# Mutating a minibinder against an HTH hxlR-type protein

The target is an HTH hxlR-type domain-containing protein from Alphaproteobacteria.

Target sequence: MEVSPALTDPTNPMHADCPGRDVFKLITGRWTLLILWSLKSGTLRFFQIRDQVEGVSERVLSSALKDLCRHGLISRHVEPSVPPKVSYSLTPCGAGLLDVMGQITGWIASELDTIEAAKRRYDES

Starting binder: SDDDDDDSEEKEILINAIAFLIANPYLEAAEKKGGGKVTKEDIREATKIQNKAQDDIEKLLNQ

Here is the predicted structure of the unmutated complex.
Amino acid sequence: MEVSPALTDPTNPMHADCPGRDVFKLITGRWTLLILWSLKSGTLRFFQIRDQVEGVSERVLSSALKDLCRHGLISRHVEPSVPPKVSYSLTPCGAGLLDVMGQITGWIASELDTIEAAKRRYDES
Amino acid sequence: SDDDDDDSEEKEILINAIAFLIANPYLEAAEKKGGGKVTKEDIREATKIQNKAQDDIEKLLNQ
């Protein structure tokens, strides 16, 4: 009996060399989710993002924005003026990531009392 | 692994994930209080919370 084709399918997010692994590394970037949050309320220029996400270097922020654009979590816009005006906005995909993260923290909040009670019972045994 | 510090990349990933999960409830609450919007001051405060969490976690890991 052969191993399931799904385990060797490169489109399977659990596959070793699949795009899901790249997304996982992206969303665990230090500044990623703060950048996305800064864009929830509207379109921002590079310096506005840097000003809000205090401590990120220009080099690191530039790299993070490129990766987020490459993965479709944000959009880059260029207004053809002199000098050109570049801005960024959150995509529906990027907003969806923030929603998923909210569900994780919501689960923790809702189960916190249950978890603490279980820990207390374990520690009393 | 590709180099001697594979553990340090995995630790960084873990630190980043935990630190954001600490900051995210602040942002969720700020958005709710702000009628569906967060301010630049909210983002600055969340960044401070996340940076402090990263520092605290790093200290625990270096004990």
């Amino acid at each position: 009996m052969e191993v399931s084709p799904a385990l060797t399918d490169p489109t399977n997010p659990m596959h070793a060399d699949c795009p899901g692994r790249d997304v996982f590394k992206l969303i665990t970037g230090r500044w990623t989710l703060l950048i996305l949050w800064s864009l929830k309320s509207g379109t921002l220029r590079f310096f506005q993002i840097r000003d809000q996400v205090e401590g990120v270097s220009e080099r690191v922020l530039s790299s993070a924005l490129k990766d987020l654009c490459r993965h479709g979590l944000i959009s880059r816009h260029v207004e053809p003026s002199v000098p050109p005006k570049v801005s960024y906005s959150l995509t529906p995909c990027g907003a969806g990531l923030l929603d998923v993260m909210g569900q994780i923290t919501g689960w923790i909040a809702s189960e916190l009392d249950t978890i603490e009670a279980a820990k207390r019972r374990y520690d009393e045994s | 692994s590709d180099d001697d510090d594979d553990d340090s990349e995995e630790k960084e990933i873990l630190i980043n994930a935990i630190a954001f999960l600490i900051a995210n409830p602040y942002l969720e609450a700020a958005e709710k209080k702000g009628g569906g919007k967060v301010t630049k001051e909210d983002i600055r405060e969340a960044t401070k919370i996340q940076n402090k969490a990263q520092d605290d976690i790093e200290k625990l890991l270096n004990q």

All structures and binding changes here come from a computational model's assessment of predicted interfaces, not from measurement.

## 1. E28F

What happens when binder Glu28, in helix 1, becomes phenylalanine?

Result: E28F is a far poorer predicted binder. Glu28 rests against target Trp37. An aromatic neighbour might seem to suit tryptophan, but the variant cannot be placed reliably on the target, so the cause is unclear.

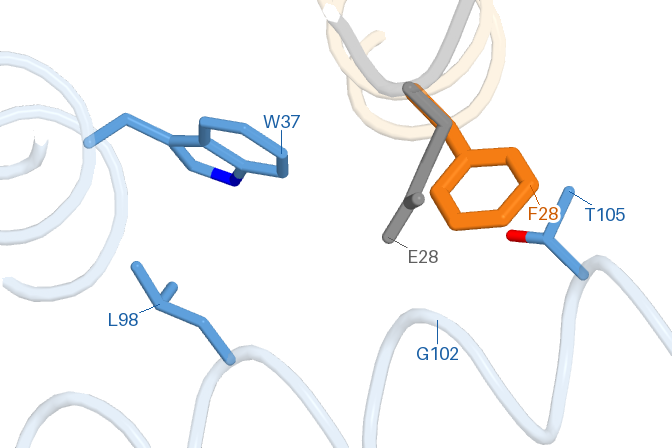
E28F near target Trp37 and Thr105, with the old side chain gray, the new one orange and target residues blue. In every panel, a dashed line is a polar contact in that particular model; the text follows the consensus of the predictions, so the two can differ.

## 2. I43F

How does phenylalanine compare with binder Ile43 in helix 2?

Result: With I43F, the modelled interaction gets weaker. The ring keeps isoleucine's contacts with target Trp37, Ser38 and Gln52 and adds Leu34. However, binder Val38 and Arg44 lose hydrogen bonds to the target, suggesting that the extra bulk displaces them.

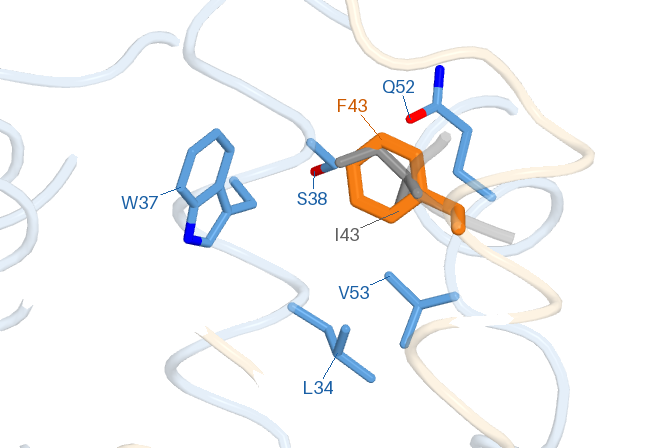
I43F among target Leu34, Trp37, Ser38 and Gln52.

## 3. N16K

What does lysine do in place of binder Asn16 in helix 1?

Result: N16K makes the modelled interaction much weaker. Asn16 hydrogen-bonds to the backbone of target Thr28 and touches Gly29 and Arg30. The variant has no dependable bound structure; a long, positive side chain may fit badly beside that arginine.

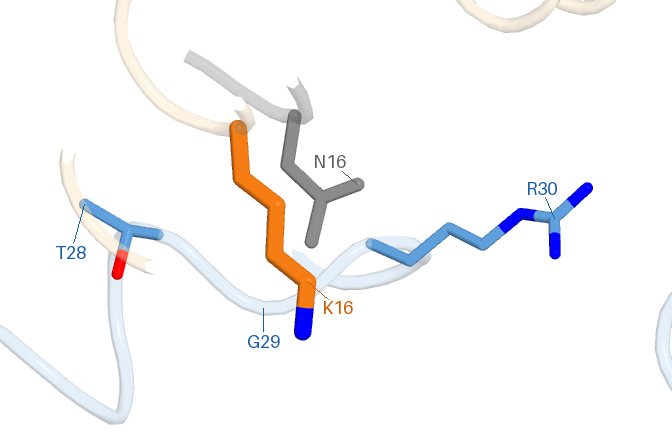
N16K beside target Thr28, Gly29 and Arg30.

## 4. A17L

What if binder Ala17, in helix 1, grows to leucine?

Result: A17L is a far better predicted binder and becomes the parent. Alanine makes no consistent contact, whereas leucine grazes target Thr28 and Met101. It may fill a hydrophobic gap or steady the helix, although such light contacts hardly explain so large a gain.

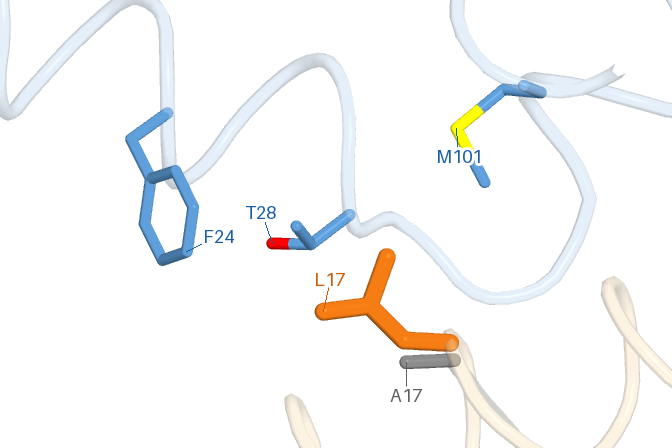
A17L near target Phe24, Thr28 and Met101.

## 5. F20L

How does leucine fare in place of binder Phe20 in helix 1?

Result: F20L is a much poorer predicted binder. Leucine still meets target Leu33 and Met101 but misses Trp37, and binder Leu21 loses target Ile104 and Thr105. A shorter, branched side chain probably fits this hydrophobic patch less well.

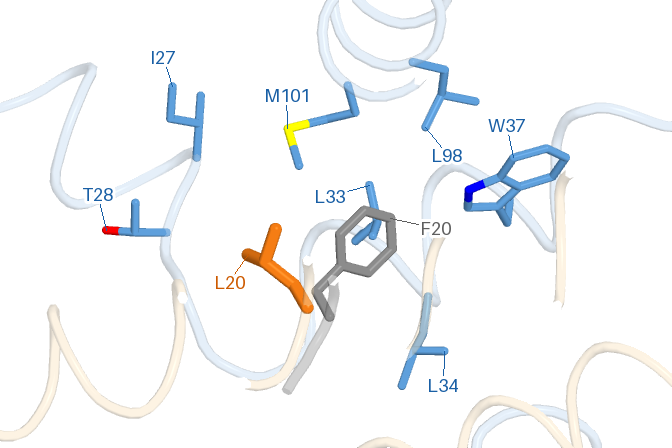
F20L among target Leu33, Trp37 and Met101.

## 6. E9D+N16M

What follows when binder Glu9 becomes aspartate and Asn16 methionine, both in helix 1?

Result: The modelled interaction gets far weaker with E9D+N16M. Asp9 keeps the salt bridge to target Lys25 and adds one to Arg21. Met16 touches target Thr28 and Arg30 but loses the backbone hydrogen bond. That loss is a plausible cause, though neither mutation is tested alone.

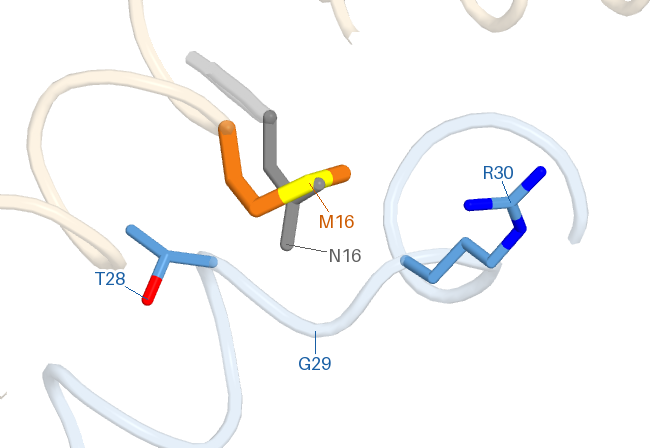
N16M beside target Thr28, Gly29 and Arg30.

## 7. L27Y+R44Y

What do tyrosines do at binder Leu27 in helix 1 and Arg44 in helix 2?

Result: L27Y+R44Y is a far poorer predicted binder. Tyr27 lies against target Trp37, as leucine does. Tyr44 gives up arginine's salt bridges to target Asp51 and Glu54 and its hydrogen bond to the Asp51 backbone. Leaving this acidic patch unpaired may be costly, but either mutation could contribute.

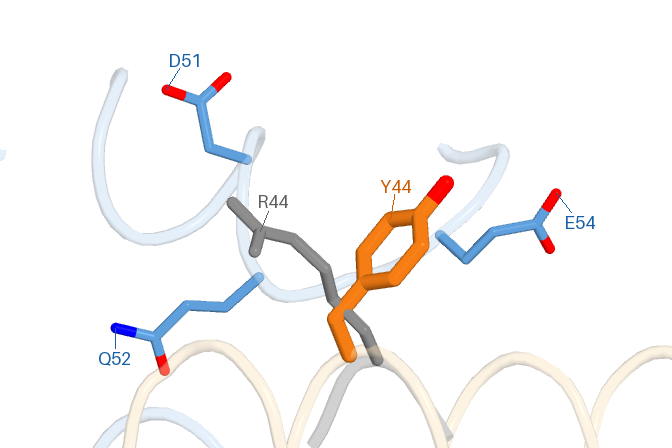
R44Y near target Asp51, Gln52 and Glu54.

## 8. N16K

How does lysine at binder position 16 behave with Leu17 next door?

Result: N16K again leaves the modelled interaction much weaker. Lysine touches target Thr28, but the backbone hydrogen bond and the contacts with Gly29 and Arg30 disappear. New contacts elsewhere on helix 1 apparently cannot compensate.

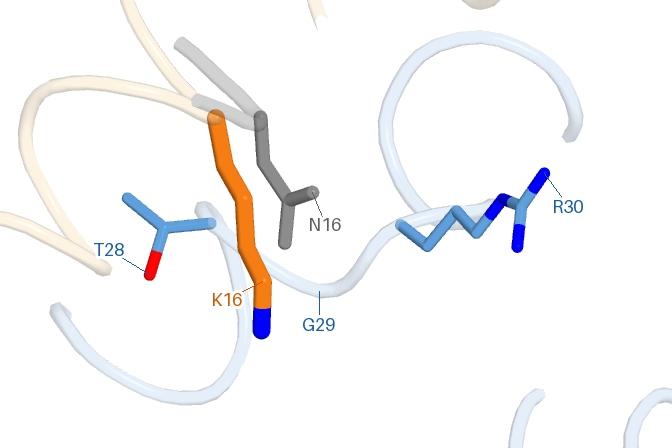
N16K near target Thr28, Gly29 and Arg30.

## 9. K40R

Does it matter whether binder position 40, in helix 2, is lysine or arginine?

Result: K40R leaves predicted binding about the same, and the parent keeps lysine. Both long, positive side chains lean on target Gln52, and the swap adds no contact.

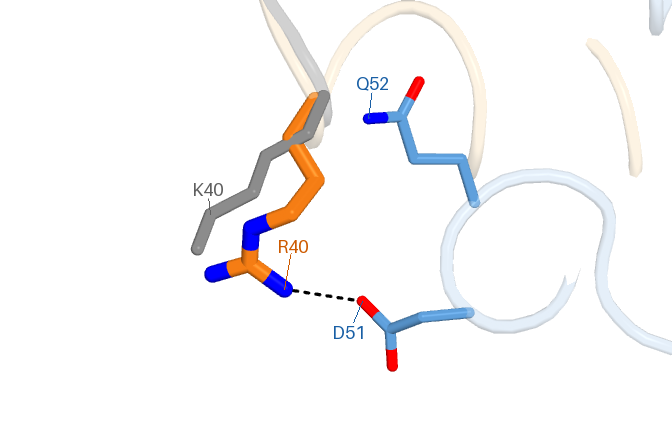
K40R near target Asp51 and Gln52.

## 10. Q54E

What if binder Gln54, in helix 2, becomes negatively charged glutamate?

Result: Q54E is a poorer predicted binder. Glutamate retains the contact with target Arg30 and adds a salt bridge to it, while binder Thr47 loses target Val53. The ion pair may not repay the cost of stripping water from a charged group.

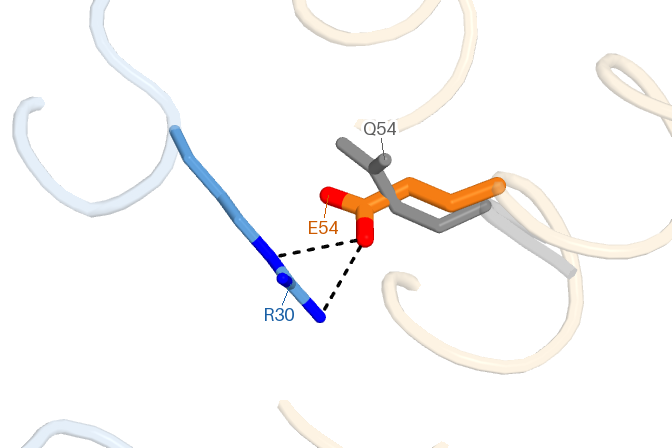
Q54E beside target Arg30.

## 11. N24L

What happens when polar Asn24, in binder helix 1, becomes leucine?

Result: The modelled interaction is essentially unchanged by N24L, which is not kept. Hydrogen bonds to target Trp37 and Thr105 give way to nonpolar contacts with both and with Met101. The gains and losses seem to cancel.

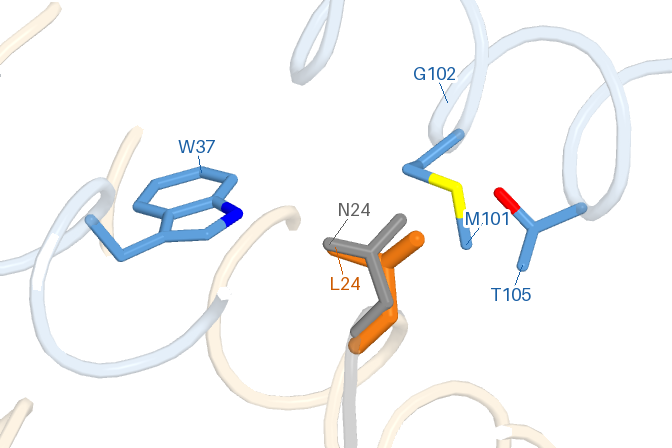
N24L among target Trp37, Met101 and Thr105.

## 12. F20Y+P25T

How does binder helix 1 respond to tyrosine for Phe20 and threonine for Pro25?

Result: F20Y+P25T makes a far poorer predicted binder. Tyr20 hydrogen-bonds to the backbone of target Ile27 and Gly29 but leaves Trp37, and Thr25 loses proline's contact with target Thr105. The hydroxyl may pull the ring out of position, though the two effects cannot be separated.

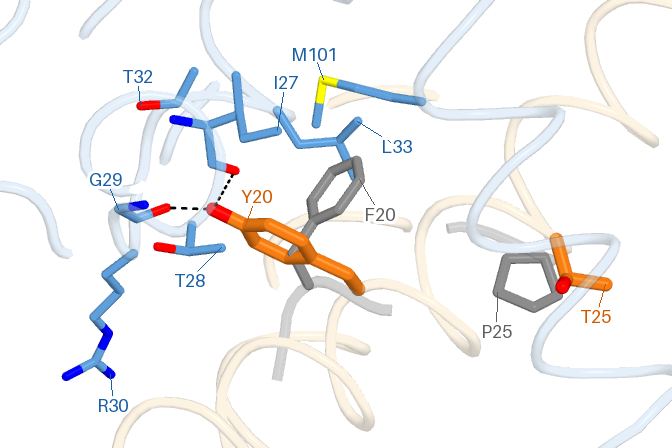
F20Y+P25T with target Ile27, Gly29, Leu33 and Met101.

## 13. F20M+N51M

What do methionines do at binder Phe20 and, in helix 2, Asn51?

Result: With F20M+N51M the modelled interaction gets stronger, and this variant becomes the parent. Met20 keeps target Leu33 and trades Trp37 and Met101 for Thr28. Met51 exchanges a hydrogen bond to target Arg30 for contact with Trp31. Flexible methionine can adapt to uneven surfaces and sits well against aromatic rings, but the gain can be assigned only to the pair.

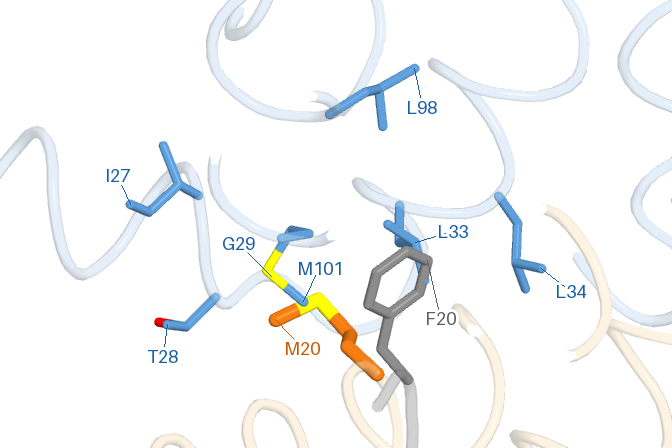
F20M among target Thr28, Leu33 and Met101.

## 14. K48R

What changes when binder Lys48, in helix 2, becomes arginine?

Result: K48R is a comparable predicted binder and is not carried forward. Lysine only brushes target Glu54, whereas arginine forms a salt bridge with it. This may add little because binder Arg44 already pairs with that glutamate.

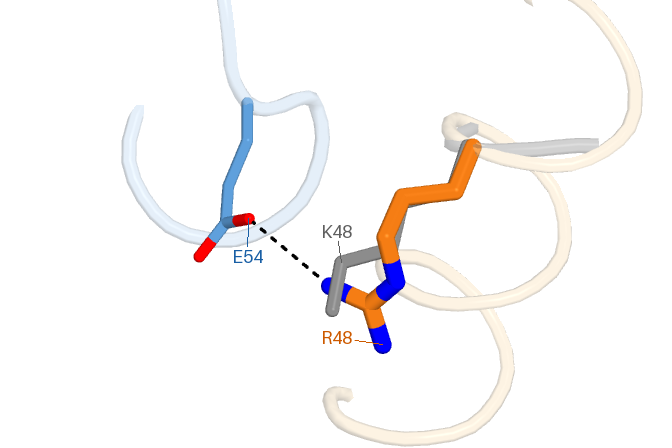
K48R beside target Glu54.

## 15. L21Y+K48R

What if tyrosine replaces binder Leu21 in helix 1, together with K48R?

Result: L21Y+K48R weakens the modelled interaction. Position 21 shifts from target Met101 and Ile104 to Thr105 and Ile108, while Arg48 again pairs with target Glu54. Since K48R alone is neutral, tyrosine is the likelier cause.

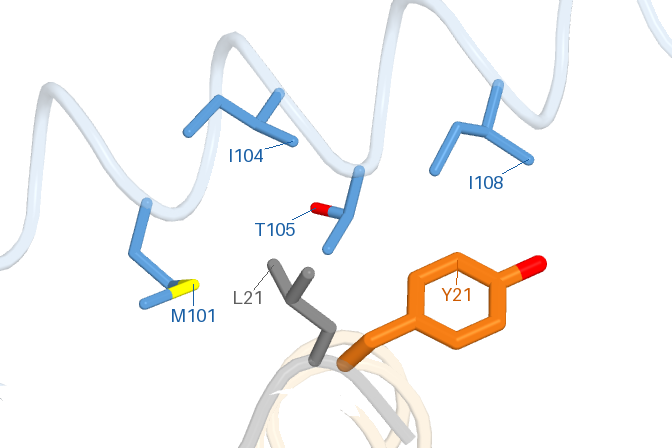
L21Y among target Met101, Ile104, Thr105 and Ile108.

## 16. D4T+D5P

What do threonine and proline do at Asp4 and Asp5, near the binder's N-terminus?

Result: Predicted binding holds roughly steady with D4T+D5P, and the parent stays. Neither position contacts the target consistently before or after, which probably explains why removing these charges matters little.

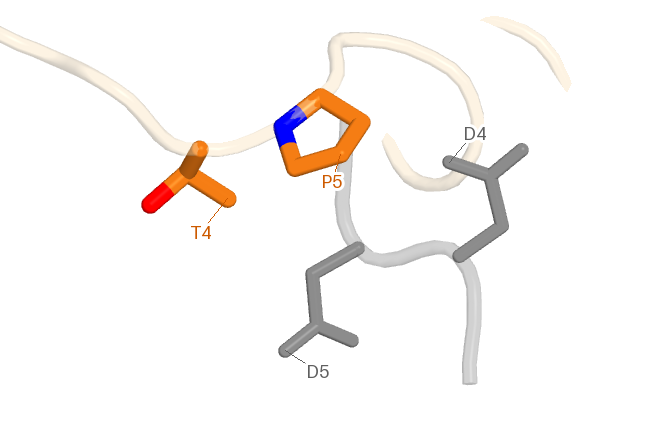
D4T+D5P, with the old binder overlaid on the new pose and no target residue close enough to draw.

## 17. L21Y

How does tyrosine at binder position 21 fare alone?

Result: L21Y is a poorer predicted binder. Contacts again move from target Met101 and Ile104 to Thr105 and Ile108, suggesting that the larger ring cannot settle where leucine does.

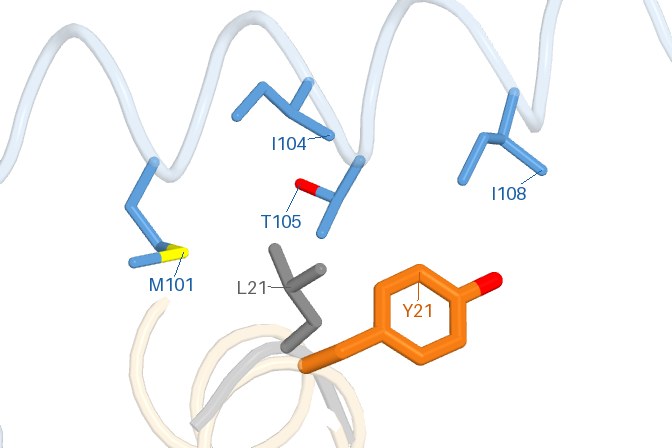
L21Y near target Met101, Ile104, Thr105 and Ile108.

## 18. N16D

What happens when binder Asn16 becomes the similarly sized aspartate?

Result: The modelled interaction gets weaker with N16D. Aspartate gains a salt bridge to target Arg30 but loses the hydrogen bond to the Thr28 backbone. Asparagine's amide can donate to a backbone carbonyl and a carboxylate cannot, which probably explains the loss.

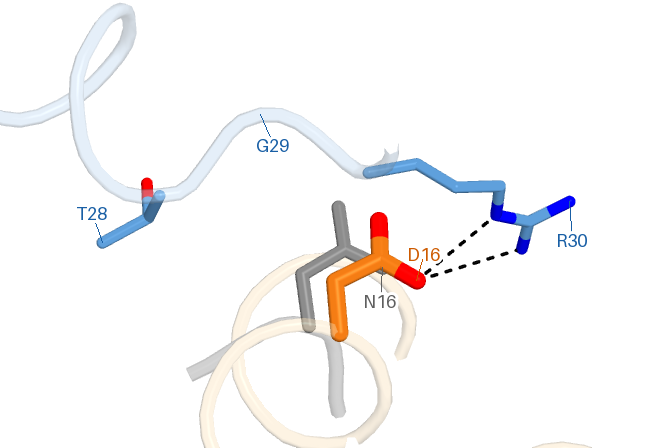
N16D beside target Thr28, Gly29 and Arg30.

## The best design

The best variant is A17L+F20M+N51M, a far better predicted binder than the start.

Final binder: SDDDDDDSEEKEILINLIAMLIANPYLEAAEKKGGGKVTKEDIREATKIQMKAQDDIEKLLNQ

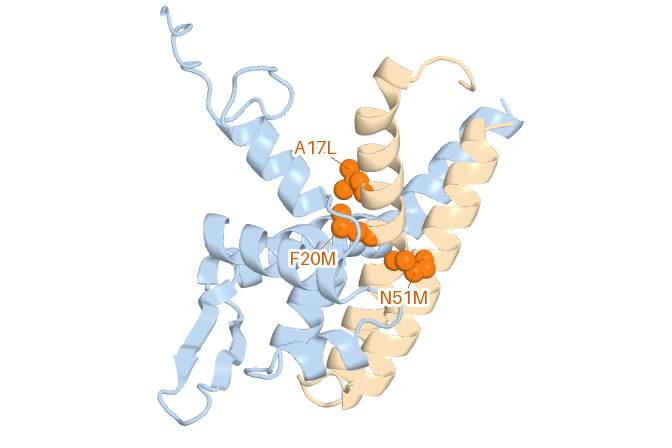
The final complex, with the target pale blue, the binder pale orange and the mutated side chains as orange spheres.

## What this target wants from a binder

On binder helix 1, the predictions favor asparagine at 16 to bond with the target Thr28 backbone, leucine at 17 against Thr28, and leucine at 21 against target Met101 and Ile104. Methionines at binder positions 20 and 51 are favored as a pair, meeting target Leu33 and Trp31 respectively. Position 24 accepts asparagine or leucine.

They also favor keeping binder Glu28 and Ile43 against target Trp37, neutral Gln54 beside target Arg30, and probably positive Arg44 facing target Asp51 and Glu54.

The predictions argue against phenylalanine at binder positions 28 and 43, tyrosine at 21, leucine at 20 and charged residues at 16. Extra salt bridges bring no predicted gain in these variants; the gains come with well-fitting, nonaromatic hydrophobic side chains.